# Fitting a minibinder to LacA

A site that combines an exposed strand, hydrophobic patches and charges of both signs poses a chemical problem: a binder must repay the cost of stripping water from every polar group it covers. The target here was galactose-6-phosphate isomerase subunit LacA from Spiroplasma, and the binder had 64 residues.

Target sequence: MEKLLIYTKKDIDLKYLDFIKQGVVNNKFAFIYQNEVDFFSDMESLAKKIQNKEIDRIIVLDEFGSLPFMILSKFKKIVVAQISDYHSAKMTIKHNNSNVLSLGYKILAKENLLNIINSYLNSKFEAGRHMVRINMLENLLEEE

Starting binder: SIEEEIYEIGKEIAKDLGYYKEEDYDVDVEYDPKTRNAIIRVYAVDDKGNRYLVFKIGARLEKN

Computed backbone of the complex, before any changes:
Amino acid sequence: MEKLLIYTKKDIDLKYLDFIKQGVVNNKFAFIYQNEVDFFSDMESLAKKIQNKEIDRIIVLDEFGSLPFMILSKFKKIVVAQISDYHSAKMTIKHNNSNVLSLGYKILAKENLLNIINSYLNSKFEAGRHMVRINMLENLLEEE
Amino acid sequence: SIEEEIYEIGKEIAKDLGYYKEEDYDVDVEYDPKTRNAIIRVYAVDDKGNRYLVFKIGARLEKN
């Protein structure tokens, strides 16, 4: 069973958060809920938990999603996806490569954010297939 | 180039999101060789040609 941590910024509306918590249901994951204490320090701690395999995946609920994306994508072994909401009602994630998903609760209606989370959880996880291809290209370039 | 290969990966990601026709999506890539950070942006394109960011993926490439 995969361990998935849902991290939430402290200014989120509690009814919004309750709606998300009630709607996230998946028997393949053990869910851990964590609220913000110190955002920057928390992001570093979360990155280390993925790197040492204490947690398999993280969903960050941020005002806009951009700041967790910028911070967490800089750590080794972390692949961050951020979804912006123009077509979120119709989006289906068939395959995913990210172990972190960053979502903006000030730009996504709660129903759309929940649909994205559930699509992400139900997607075929092909851990790092694109990152393996990219890393192979880097190795080829250095063989000169 | 590595940017061209990252771009091809971005097109595969767009298809994984359901964008199969070339006119329905656009992809931008960034790669900084000093930091080894890569960003792929996928846009939905409407009938008028307007772009809307729908998906971003970012990672630090590892050197083996």

All structures and effects on binding were computed by a predictive model rather than measured. Each mutant was built from and compared with the baseline, the best design so far, and its mutations were kept only if it improved on that design.

At the start, the binder's third strand paired with the target backbone at V80, Q82 and S84, while its first helix lay against target H130, R133, I134, L137 and L141.

## 1. Y19R and L61D

Relative to the baseline, Y19R with L61D sharply lowered predicted affinity. In the binder's loops, Y19 had grazed target H87, and L61 had rested against target I134 and E138. The mutant could not be placed reliably, so its contacts were unknown. An aspartate would plausibly suit neither the hydrophobic nor the acidic neighbour, although R19 may have shared the blame.

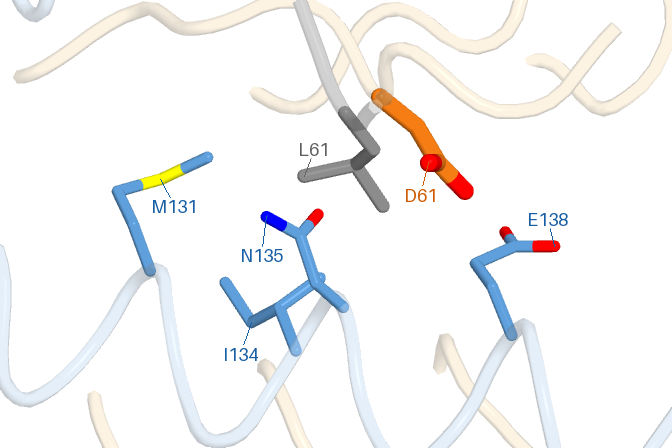
L61D laid onto the earlier design's pose, with the old side chain gray, the new one orange, and target M131, I134, N135 and E138 blue. These views use one predicted model apiece and draw its polar contacts as dashes; the description keeps to bonds found in a majority of the models.

## 2. Y52R and R60E

Within the binder's third strand, Y52R and R60E left predicted affinity essentially unchanged. Position 52 exchanged packing against target Y86 for a salt bridge with target D85. Binder E60 kept the backbone hydrogen bond to target S73 and formed a salt bridge with target K76. Exposed ion pairs compete with water, which may explain the lack of benefit.

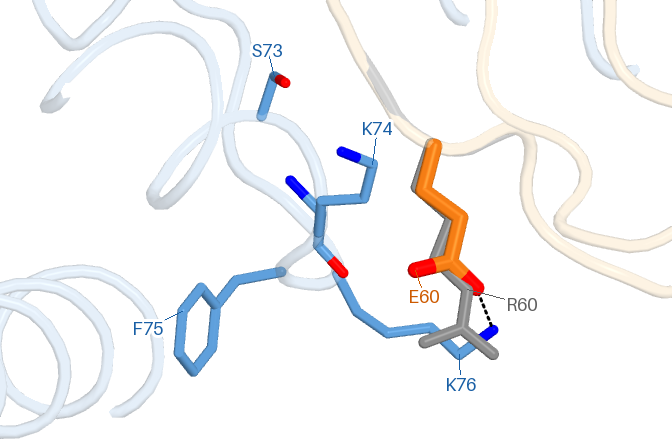
R60E beside target S73, K74, F75 and K76.

## 3. R60E and K63E

The mutant carrying R60E and K63E looked like a step backward in the model. Binder E60 again paired with target K76, but loop position 63 lost its salt bridge to target E142 and found no stable replacement. Reversing a charge beside that glutamate probably cost more than the new pair returned.

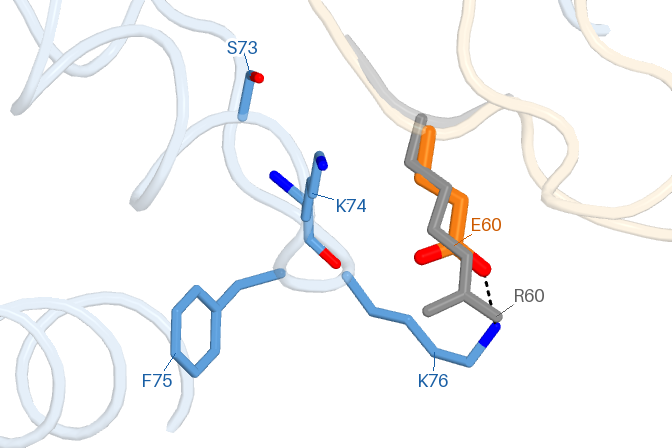
R60E with target residues S73 through K76.

## 4. Y19L and K63E

Y19L with K63E was a predicted loss for binding. Binder L19 made no lasting contact, while E63 gave up target E142 and only brushed target K76 and E138. Binder R60 and E62 also sat near like charges, target K76 and E138 respectively. Poorer electrostatics was a reasonable explanation, though neither mutation was tested alone.

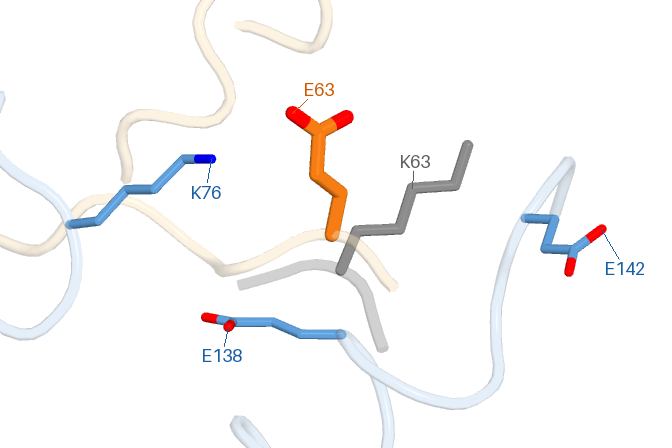
K63E near target K76, E138 and E142.

## 5. D16Q and I57L

D16Q with I57L kept predicted affinity near baseline. In the binder's helix, Q16 still touched target H95 but lost the salt bridge to target R129 and the backbone bond to target K94. In its strand, L57 extended the packing from target V79 to A81 and N97. The lost polar bonds and added packing may have cancelled.

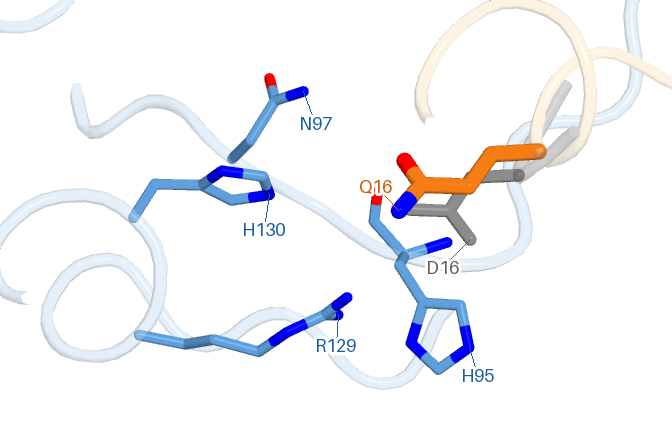
D16Q among target H95, N97, R129 and H130.

## 6. Y31H and K63N

The Y31H and K63N changes decreased the binder's predicted affinity. On the first strand, H31 skimmed target E138, where tyrosine had made no persistent contact. Binder N63 lost the salt bridge to target E142 and scarcely reached target N139. Because asparagine is neutral, this suggested that losing the ion pair could hurt even without repulsion.

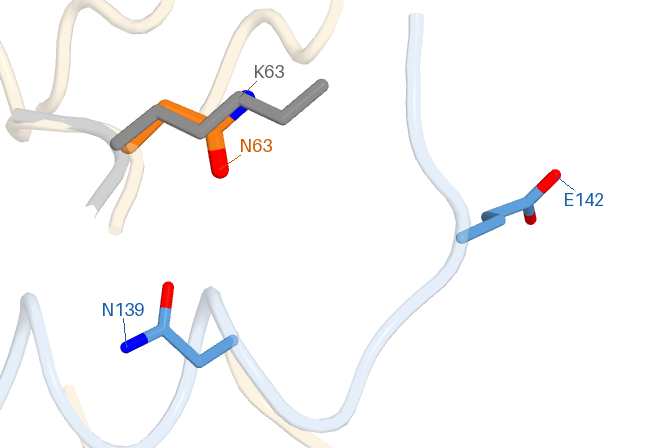
K63N near target N139 and E142.

## 7. I9R and D16I

The mutant combining I9R and D16I looked like a setback in the prediction. Binder I9 had lain against target R133 and I134, and D16 had bonded to target K94 and R129. No dependable arrangement emerged for the mutant. Both mutations made the helix more positive opposite a basic surface, a plausible source of the loss.

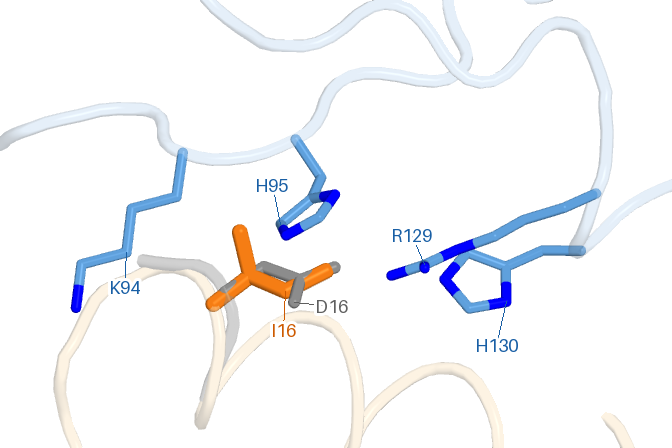
D16I laid onto the earlier design's pose, with target K94, H95, R129 and H130.

## 8. Y19F and Y52R

Y19F with Y52R was a predicted gain for binding, and both entered the baseline. Whereas binder Y19 had only grazed target H87, F19 settled against target M91, a suitable partner for a ring without a hydroxyl. Binder R52 again traded target Y86 for a salt bridge with D85. Y52R had brought no net gain in mutant 2, but it had a different companion there, so the credit could not be divided.

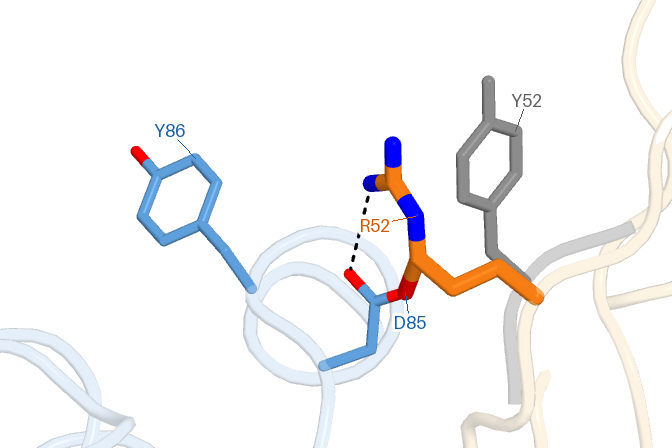
Y52R beside target D85 and Y86.

## 9. G58N and E62L

Against the new baseline, G58N with E62L greatly lowered predicted affinity. Binder N58 kept its backbone bond to target V80 and added hydrogen bonds to the target backbone at I78 and V80. However, binder A59, R60 and L61 lost their respective contacts with target V79, S73 and I134, and L62 lacked glutamate's bonds to target K77 and N135. Adding a side chain at the glycine may have levered the end of the strand out of place.

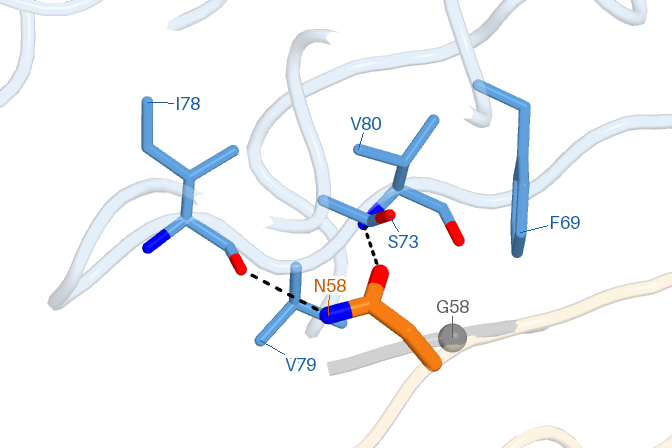
G58N among target F69, S73, I78, V79 and V80.

## 10. I9V and R52Y

Within the binder, I9V and R52Y decreased predicted affinity. Isoleucine had reached target H130, R133 and I134, but the shorter valine reached only R133. The restored tyrosine lost the salt bridge to target D85 without securing another contact. Helix and strand both appeared to lose some grip.

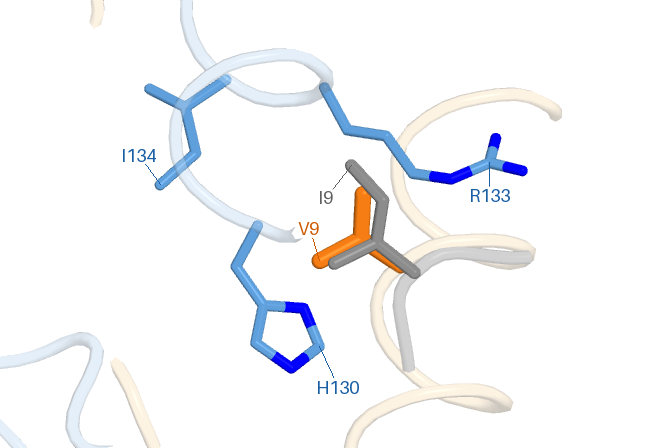
I9V facing target H130, R133 and I134.

## 11. I9E and I57L

The mutant with I9E and I57L looked like an improvement in the model and became the baseline. Binder E9 gave up packing against target I134, hydrogen-bonded to target H130 and took over the salt bridge to target R133 from binder E12. Binder L57 covered target A81 as well as V79. An acid facing the basic helix and a leucine facing the nonpolar strand could each have contributed.

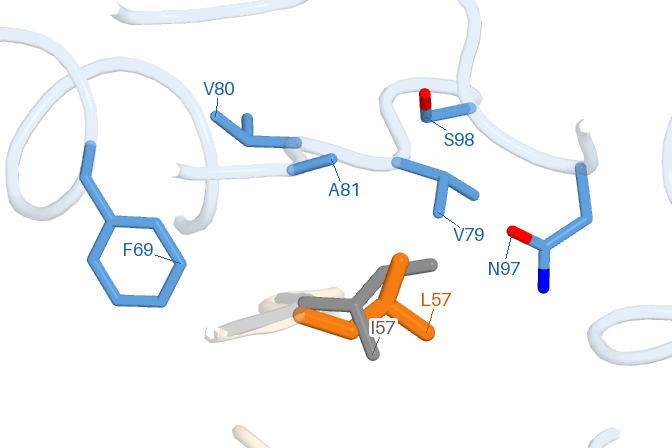
I57L among target F69, V79, V80, A81, N97 and S98.

## 12. I6L and K56A

I6L with K56A was a computed gain for binding, and both were kept. In the helix, L6 reached target L137, whereas isoleucine had had no regular partner. Binder A56 retained the contact with target F69 and the backbone bond to target Q82, while shedding lysine's other contacts with Q82. The benefit may have come from the leucine pair, or from removing a flexible, charged side chain beside a hydrophobic patch.

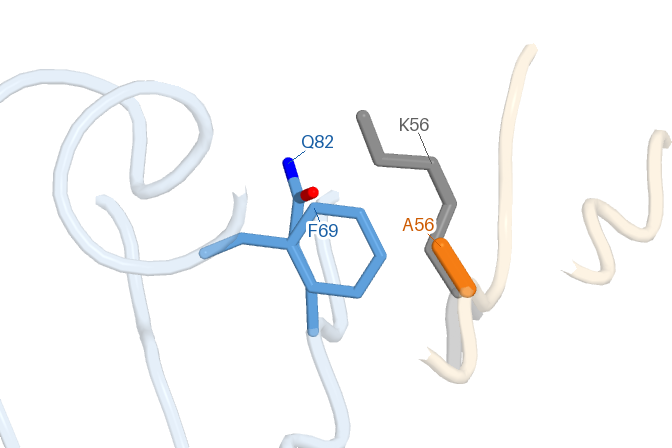
K56A beside target F69 and Q82.

## 13. A56S and R60E

A56S with R60E lowered predicted affinity from baseline. Binder S56 kept alanine's contacts but brought a hydroxyl near target F69. Binder E60 paired with target K76 yet lost the backbone bond to target S73. The whole binder shifted, separating its L6 from target L137. Replacing a repulsion with an attraction apparently did not offset these disturbances.

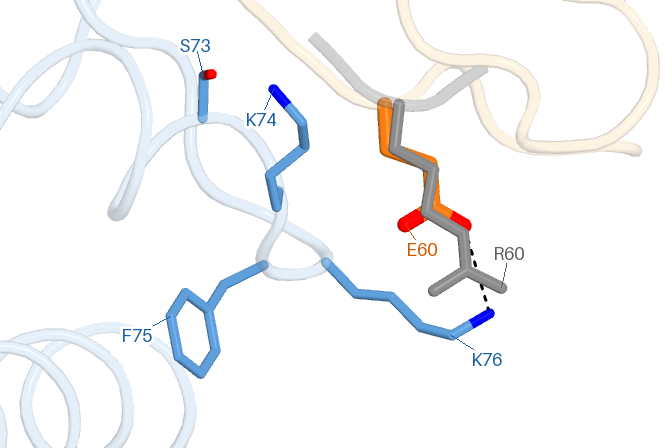
R60E alongside target S73, K74, F75 and K76.

## 14. L53D and K63E

The L53D and K63E changes increased the binder's predicted affinity, and both were carried forward. Strand residue L53 had touched and hydrogen-bonded to target S84, whereas D53 only skimmed target S84 and D85. Binder E63 had no stable partner, and L6 lost target L137. The contacts did not explain the gain. Binder K63 had, however, already lost its salt bridge to target E142, so replacing it may have cost less than in mutants 3, 4 and 6.

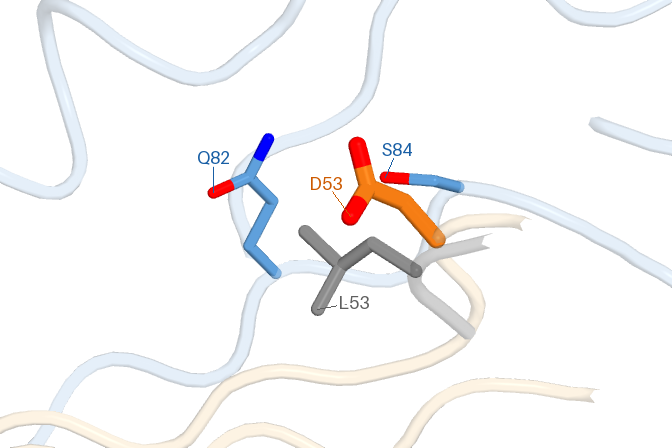
L53D near target Q82 and S84.

## 15. E9D and R52P

The mutant bearing E9D and R52P looked like a step backward in the prediction. The shorter D9 touched target H130 but lost both the hydrogen bond to it and the salt bridge to target R133, which passed to binder E5. Proline removed the salt bridge to target D85 and generally fits strands poorly. Reach, as well as charge, probably mattered at position 9.

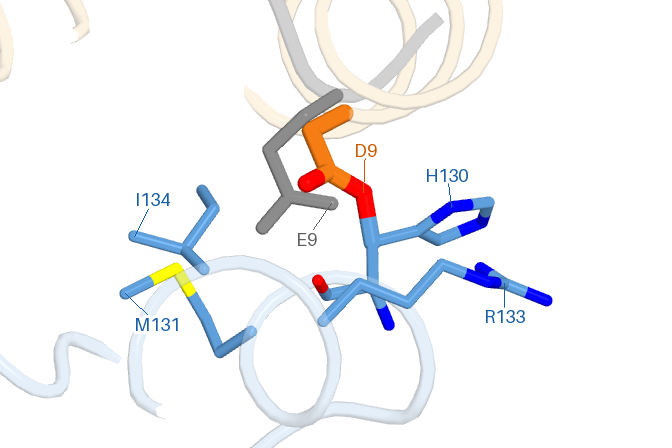
E9D facing target H130, M131, R133 and I134.

## 16. V54A and N64L

V54A with N64L was a modelled loss for binding. Binder A54 kept the backbone bond to target S84 and exchanged packing against target D85 for another backbone bond. The terminal L64 lay against target N139, which asparagine had only brushed. These contacts gave no clear cause, although alanine favors strands less than valine does.

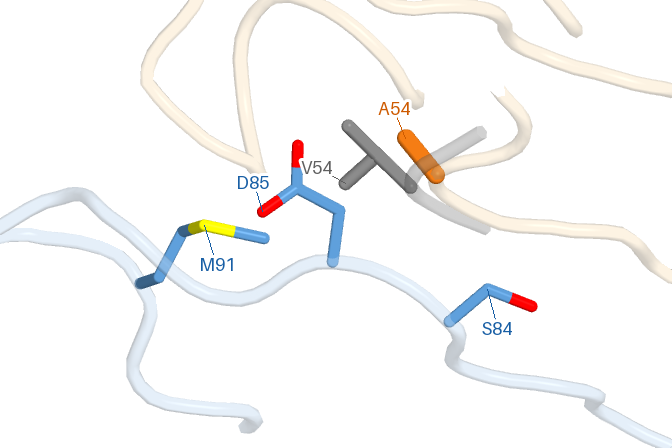
V54A near target S84, D85 and M91.

## 17. E9T and L61Y

E9T with L61Y lowered predicted affinity far below baseline. Binder T9 touched target R133 but lost the salt bridge to it and the hydrogen bond to target H130. Binder Y61 spread beyond target I134 onto L137, E138 and L141. The wider contact may have failed to repay the lost polar bonds, or the bulky ring may itself have fitted poorly.

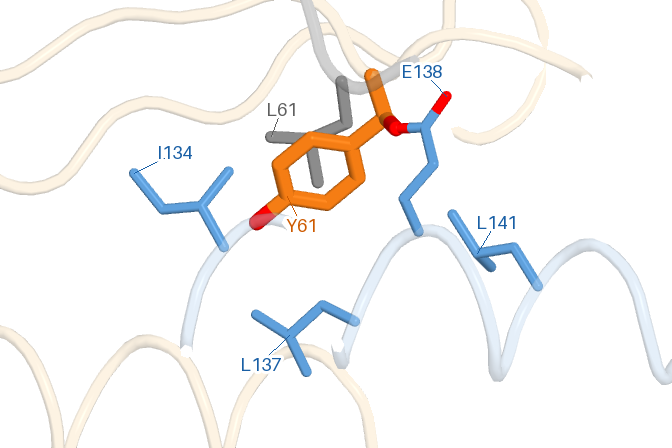
L61Y against target I134, L137, E138 and L141.

## What the target wants from a binder

Mutant 14 was the best design, with a confidently modelled interface and far better predicted binding than the start. It carried I6L, I9E, Y19F, Y52R, L53D, K56A, I57L and K63E.

Final binder: SIEEELYEEGKEIAKDLGFYKEEDYDVDVEYDPKTRNAIIRVYAVDDKGNRRDVFALGARLEEN

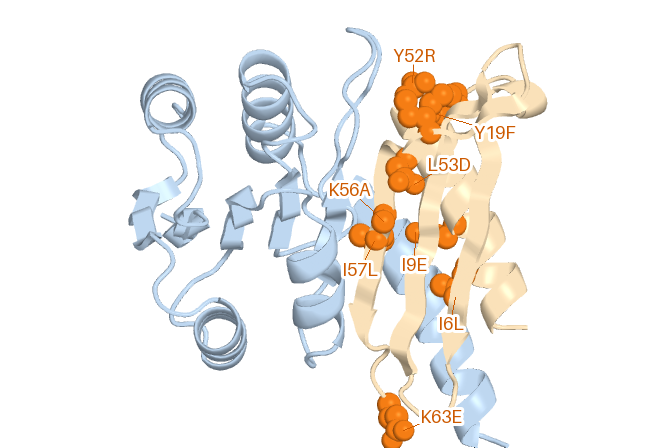
The final complex, with the target pale blue, the binder pale orange and the side chains that differ from the start as orange spheres.

The predictions favored a binder strand that bonded through its backbone at positions 54, 56, 58 and 60 to target S84, Q82, V80 and S73. The preferred strand had valine at 54, alanine at 56 and glycine at 58, with F55 and L57 covering target V79, A81 and I83, and R52 pairing with target D85.

Elsewhere they favored acids opposite basic patches: binder E9 by target H130 and R133, and binder D16 by target K94. Hydrophobic side chains completed the interface, with binder I2, L17, F19, I39 and L61 against target L141, M91, H87, F69 and I134 respectively.

Since mutations came in pairs, individual preferences remained inferences. The predictions argued against crowding position 58, putting aspartate or tyrosine at 61, and placing a short or positive side chain at 9. They also discouraged removing binder K63 while it still paired with target E142. An extra salt bridge was no guarantee of improvement, as no mutant containing R60E surpassed its baseline.